# Fitting a nanobody to a bacterial BolA protein

This site on a bacterial BolA family transcriptional regulator poses a mixed chemical problem. Strands and loops offer polar backbone groups, which need hydrogen-bond partners once water is pushed away. Among them, and along a nearby helix and the C-terminal tail, lie oily and aromatic side chains. A binder has to accommodate both kinds of surface at once.

The target sequence: MLNHEVKQRIESGIQGAECLVSEFSGGNDHYSVVVIADAFDGQAALKRHRMIMELFQNEMNTGEVHALTIKTFTRQQWENEKQKMAAKPF

The starting nanobody, 125 residues long: DVQLVESGGGLVQPGGSLRLSCAASGFTSSLLIMGWFRQAPGKEREFIGAIDRLFDAAYYAISERGRFTISRDNSKNTLYLQMNSLRPEDTAVYYCAATSTYLGSMNRPESYDYWGQGTLVTVSS

Here is the predicted structure of the unmutated complex.
Amino acid sequence: MLNHEVKQRIESGIQGAECLVSEFSGGNDHYSVVVIADAFDGQAALKRHRMIMELFQNEMNTGEVHALTIKTFTRQQWENEKQKMAAKPF
Amino acid sequence: DVQLVESGGGLVQPGGSLRLSCAASGFTSSLLIMGWFRQAPGKEREFIGAIDRLFDAAYYAISERGRFTISRDNSKNTLYLQMNSLRPEDTAVYYCAATSTYLGSMNRPESYDYWGQGTLVTVSS
């Protein structure tokens, strides 16, 4: 899948989500995704992961998506993470 | 703006080792990915590997054979490339690159917003 297709799938499948996507193999089948949504509020990390993985169930079964590495944040958690990054160099 | 300055290039014998540095300055807190490319004469830029800040993980080109290691020192805002078991084929200009976006492929030069001027590595028998 192309990066923008992965982004759209996630942002369409999870209410209010913003998704950052990077492909890391060059083969369009290995992705790192950061998903930011208040729909994750009150959800355990395992549940959040499953909510995203379910969106790609077919593509993972066919091998079109070979790896999907996921981090999830509520909007507040994402603001906190950005503040941590702003406080230190890369 | 972000500025990247590579250093540590030079002449090295085959089988030798070299560590390259990339010092980043400016608005570096927005950077998400930093990586290394190289360009030999008459060839296109070749991806070596990159570090993803959000996942704190390094990714390497599929053709990479475990001779090169990417690391960072976030107290100095510096990316490193450790090169071991160097060969004449490794002779190239080595470039540091960075981006604040997540909408590209790490192995494509077009995915990177900022580039250093490069540092020359010559491996000569």

Every structure here is computed, and every verdict on binding is a prediction drawn from those structures, with nothing measured. Residues are numbered sequentially along each chain, without an antibody numbering scheme.

At the start, the nanobody's first binding loop, CDR1, meets the target's tail around F90. CDR2 spans the tail, the helix bearing W78 and M85, and the strands bearing S32 and T69. CDR3 pairs its backbone with target V21 to E23. Each design makes changes to the best nanobody so far, called the parent sequence, and is compared with it.

1. Would L31F, M34L and Y59W together compromise the binder's hold on the target? Unlikely; the predicted hold stays about the same. In CDR1, positions 31 and 34 rest against target F90 before and after. In CDR2, tryptophan keeps tyrosine's contact with target F24 but drops its hydrogen bond to target S32. These positions seem to accept other hydrophobic shapes, at least in combination, and the parent sequence stays.

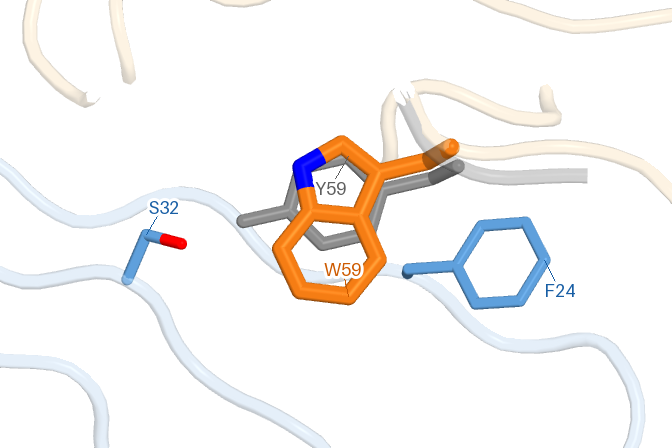
Y59W is shown with the old side chain in gray, the new one in orange, and target F24 and S32 in blue. Throughout, dashed lines are the polar contacts of just the one model drawn; only those that persist from model to model count as bonds in the text.

2. Does L54H favour binding or disfavour it? The prediction disfavours it. Leucine in CDR2 lies against W78 and M85 on the target's helix, whereas the histidine variant cannot be placed reliably. A polar ring plausibly suits this oily patch less well, though there are no dependable new contacts to confirm that. Leucine is kept.

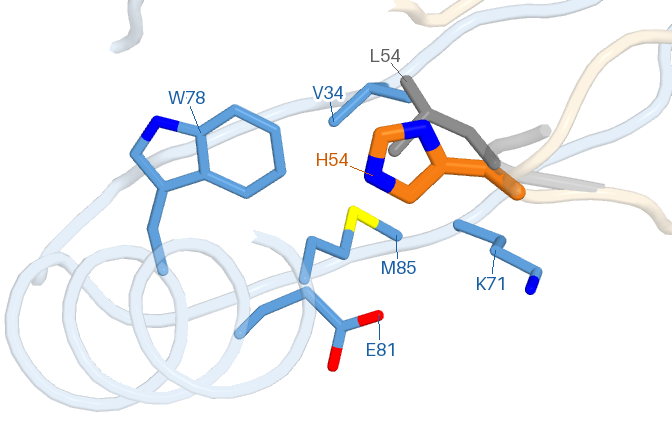
L54H is shown with target V34, K71, W78, E81 and M85.

3. Could N107S give the binder a tighter hold? No, the modelled hold stays similar. This CDR3 asparagine only grazes target S25 and G26, and serine brushes the same loop along with E23. Binder S105 gains a hydrogen bond to the backbone of target E23, without evident benefit. The change is not carried forward.

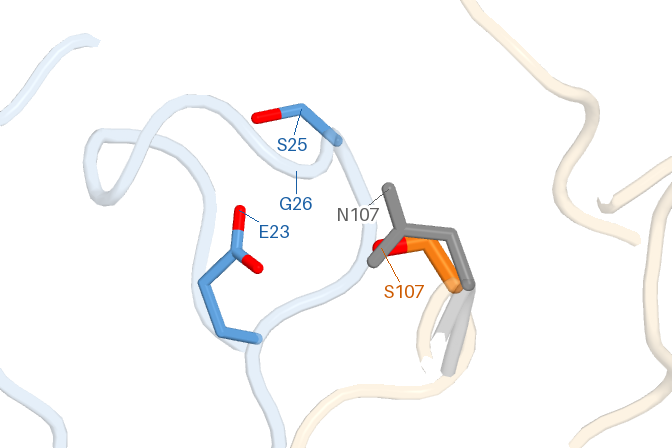
N107S is shown with target E23, S25 and G26.

4. Does the variant with G104I, M106I and N107S hold on more tightly? Seemingly not; its computed grip stays similar. Within CDR3, position 104 keeps its backbone hydrogen bond to target N3 but loses the one to E23. Isoleucine at 106 reproduces methionine's backbone bond to target E23 and its contact with F24, while 107 remains peripheral. Much of this stretch binds through its backbone, which may explain the tolerance. None of the changes is kept.

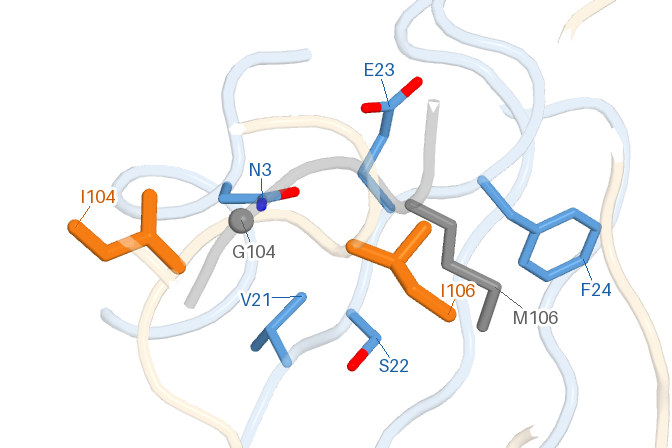
G104I and M106I are shown with target N3, V21, S22, E23 and F24.

5. Does S105Y strengthen or weaken the complex? It is predicted to strengthen it. The CDR3 serine offers a hydrogen bond to target E23. Tyrosine instead lies against both E23 and N3 and hydrogen-bonds to the N3 backbone. The likely advantage is a broad ring that covers more surface while retaining a polar tip. S105Y enters the parent sequence.

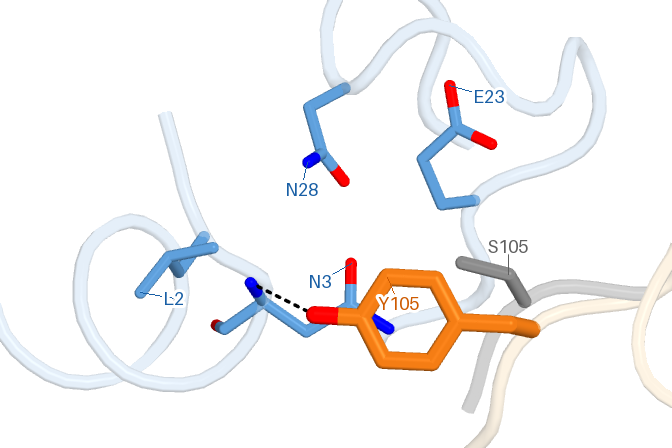
S105Y is shown with target L2, N3, E23 and N28.

6. Would Y105L compromise the hold? Yes, it is expected to. Leucine still touches target E23, but loses both the packing and the hydrogen bond at N3. Neighbouring binder G104 also loses its backbone bond to E23. Hydrophobicity alone therefore seems insufficient here, and the longer tyrosine stays.

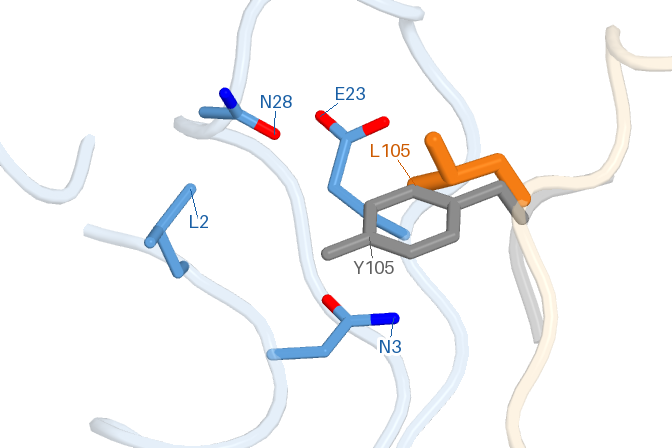
Y105L is shown with target L2, N3, E23 and N28.

7. Does L32Y favour binding or disfavour it? Neither, the prediction suggests. Leucine and tyrosine at this CDR1 position both lean on target M85. The ring and hydroxyl find no additional steady partner, and the parent sequence keeps leucine.

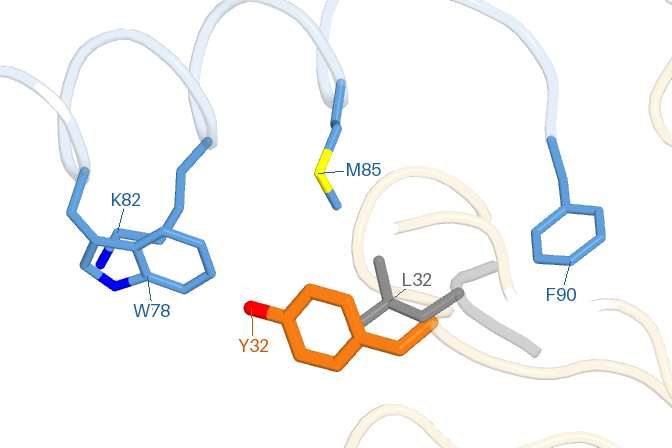
L32Y is shown with target W78, K82, M85 and F90.

8. Could F55T tighten the hold? No, the modelled hold is looser. The CDR2 phenylalanine spreads across the target's strands, touching S32, V34, T69, I70 and K71, while threonine reaches only T69. Nearby binder residues pick up contacts with target S32 and V34, and binder Y105 loses its hydrogen bond to N3. The new contacts apparently cannot replace a large ring lying across the sheet, so F55 stays.

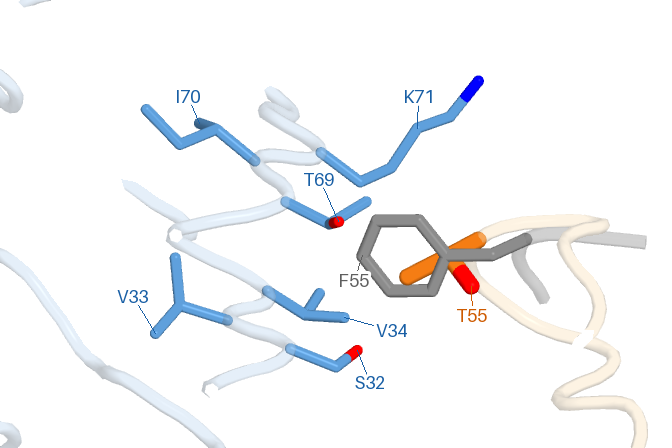
F55T is shown with target S32, V33, V34, T69, I70 and K71.

9. Does the variant with S30M, L31I and Y102S hold on more tightly? Seemingly not; its predicted grip loosens. In CDR1, position 30 has no lasting target contact either way, and 31 stays against target F90. In CDR3, Y102 covers target L20, V21, S22 and S32, but serine merely skims V21. That lost packing is the likeliest cause, although the changes are not tested separately. All are dropped.

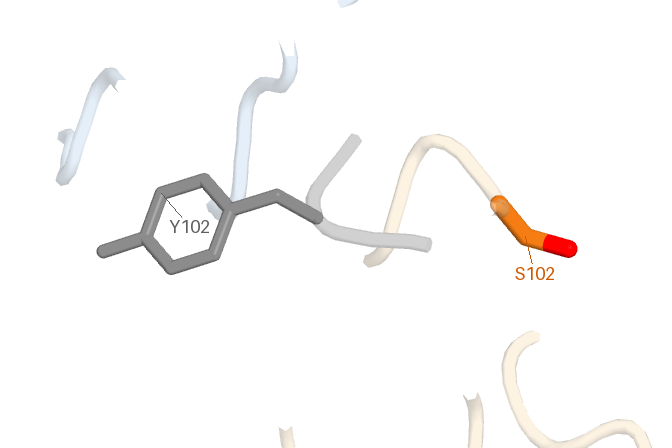
Y102S is shown with the old binder laid onto the new pose and no target residue close enough to draw.

10. Do L31R, L54R and Y102R strengthen or weaken the complex? They weaken it greatly in the prediction. The original residues meet largely hydrophobic parts of the target: F90 for position 31, W78 and M85 for 54, and the strand around L20 for 102. With the arginines, no trustworthy binding arrangement emerges. Burying charge against these patches is probably costly, but no single change can be blamed. The parent sequence stands.

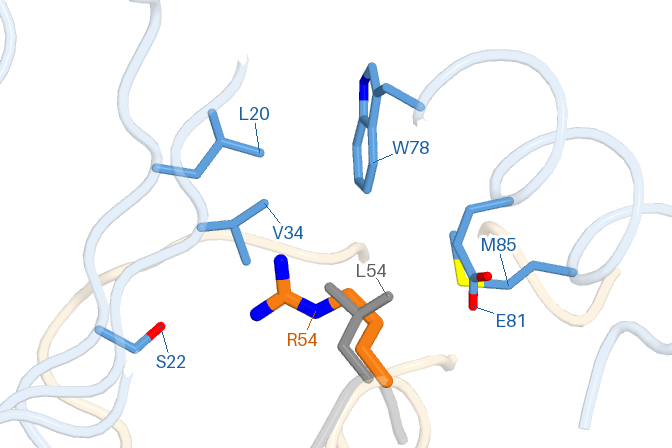
L54R is shown with the variant laid onto the earlier design's pose, beside target L20, S22, V34, W78, E81 and M85.

11. Would M34W, D52F and G104D compromise the hold? Unlikely; the computed hold tightens. Tryptophan takes over methionine's contact with target F90. In CDR2, phenylalanine settles against target S32, which aspartate scarcely reaches. Position 104 keeps its backbone bonds to target N3 and E23 but loses the one to V21. Elsewhere, binder T28 and R72 gain hydrogen bonds to the F90 backbone and binder Y59 adds packing against S32, while binder Y105 loses its bond to N3. Fuller packing and a better secured tail may both contribute, so the credit belongs to the set. All three changes join the parent sequence.

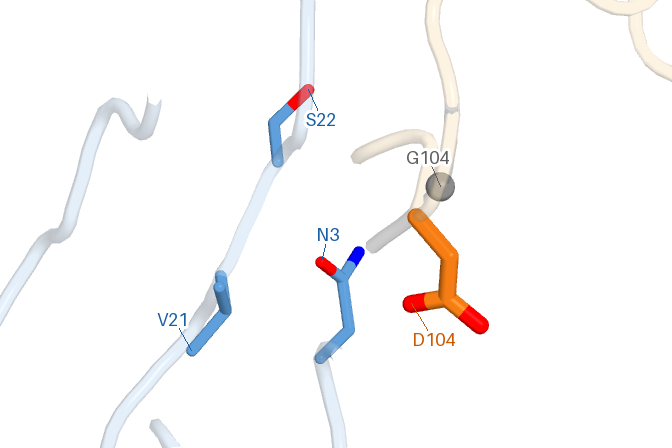
G104D is shown with target N3, V21 and S22.

12. Does N107Y favour binding or disfavour it? Neither, as modelled. Asparagine makes only glancing contact with target G26, whereas tyrosine lies along E23, F24 and G26. The contacts do not explain why this extra coverage brings no gain, and N107 is retained.

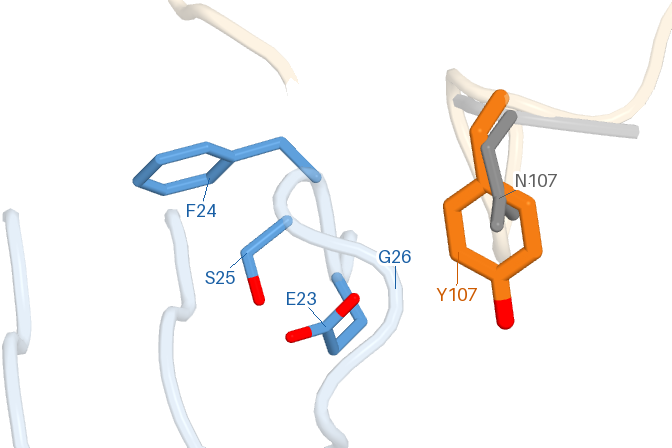
N107Y is shown with target E23, F24, S25 and G26.

13. Could Y59V give the binder a tighter hold? Yes, a tighter hold is predicted. Valine keeps the contact with target F24 while giving up tyrosine's packing and hydrogen bond at S32, and binder F52 gains contact with target S22. A smaller side chain may leave the recently added F52 more room. The tolerance of tryptophan in design 1 also suggests that the hydrogen bond is dispensable. Y59V is carried forward.

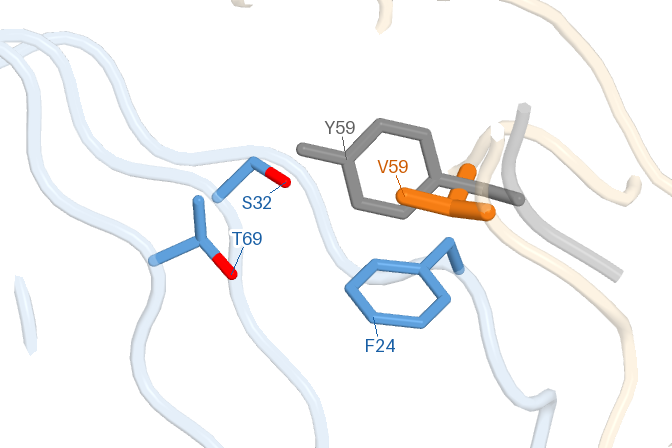
Y59V is shown with target F24, S32 and T69.

14. Does the variant with Y102I, D104E and M106G hold on more tightly? Seemingly yes, according to the prediction. Isoleucine gives up tyrosine's hydrogen bonds and several strand contacts, but keeps target L20 and reaches W78. Glutamate preserves the backbone bonds at 104 and adds packing against target N3. Glycine retains the backbone bond to target E23 and releases F24, which binder I33, F47 and F52 now touch. Meanwhile, binder F52 leaves target S22, and binder F55 leaves V33. The interface seems to repack around F24, though the individual contributions are unresolved. All three changes are kept.

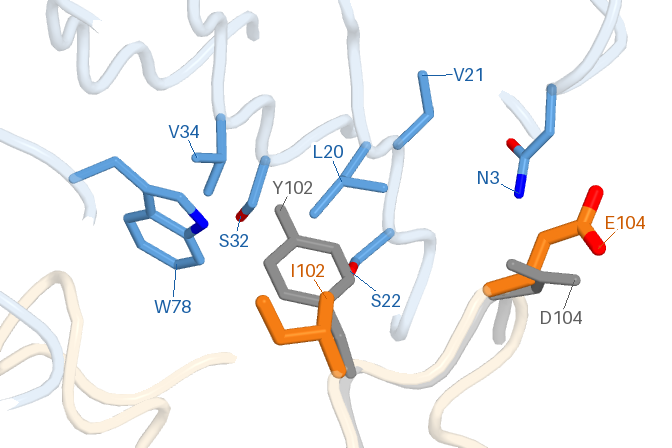
Y102I and D104E are shown with target N3, L20, V21, S22, S32, V34 and W78.

15. Does R53Q strengthen or weaken the complex? It weakens the modelled complex. This CDR2 arginine donates hydrogen bonds to the backbone of target M85, K88 and P89, and lies against M85 and F90. The shorter, neutral glutamine makes no persistent contact. Binder T28, S29 and W34 also lose contacts in that region, despite gains elsewhere by binder L54 and F55. Arginine probably holds the tail in place for CDR1, and it stays.

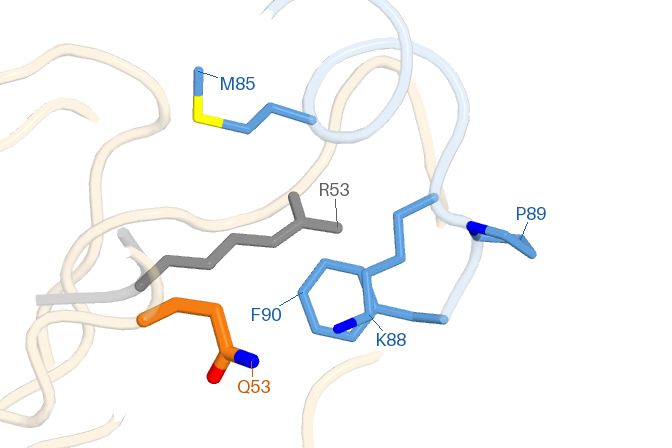
R53Q is shown with target M85, K88, P89 and F90.

16. Would F52L, L54F and E104S compromise the hold? Yes, and the predicted loss is large. Leucine at 52 keeps target F24 but loses S32. Serine at 104 keeps the backbone bonds but no longer rests against target N3. Phenylalanine at 54 retains target W78 and M85 and adds E81, while binder I102 loses W78 and binder T28 loses a hydrogen bond to F90. The larger ring may crowd I102, but its effect cannot be separated from the others. None is adopted.

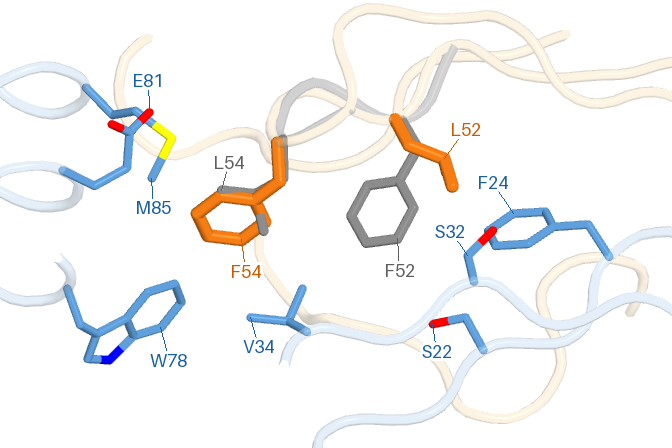
L54F and F52L are shown with target S22, F24, S32, V34, W78, E81 and M85.

The best sequence overall is design 14, which carries M34W, D52F, Y59V, Y102I, G104E, S105Y and M106G relative to the start. It is predicted to bind far better than the starting nanobody, with a confidently modelled interface.

Its sequence: DVQLVESGGGLVQPGGSLRLSCAASGFTSSLLIWGWFRQAPGKEREFIGAIFRLFDAAVYAISERGRFTISRDNSKNTLYLQMNSLRPEDTAVYYCAATSTILEYGNRPESYDYWGQGTLVTVSS

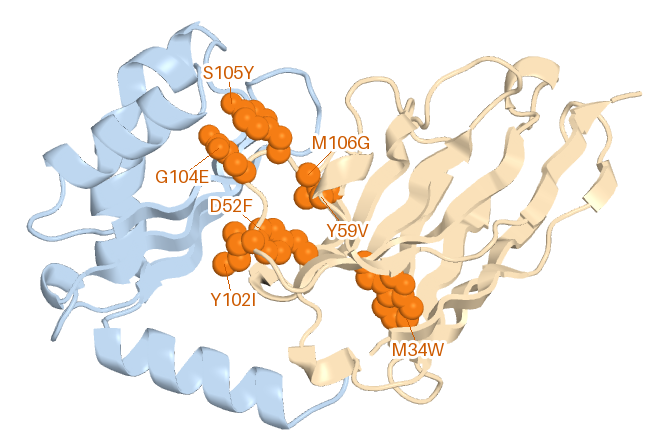
The whole final complex is shown with the target in pale blue, the binder in pale orange, and side chains that differ from the start as orange spheres.

For this target, the predictions favour hydrophobic packing combined with hydrogen bonds to the target's backbone. Single changes give the clearest guidance. They support arginine at binder position 53 to engage the tail, leucine at 54 against target W78 and M85, and phenylalanine at 55 across the sheet. They also support tyrosine at 105 over target N3 and E23, and a compact valine at 59 against target F24, at least when binder F52 is present.

Grouped changes give more tentative support to aromatic residues at binder positions 34 and 52, isoleucine at 102, glutamate at 104 and glycine at 106, with the CDR3 backbone still paired to target E23. The substitutions tried at binder positions 32 and 107 make little predicted difference.

The predictions argue against shortening the side chains at binder positions 53, 55 and 105, or placing histidine at 54. Combinations that put arginines on the oily patches, cut 102 down to serine, or enlarge 54 while trimming 52 and 104 also fare poorly. Added bulk is no general remedy, and what the predictions favour is a side chain sized to the patch it meets.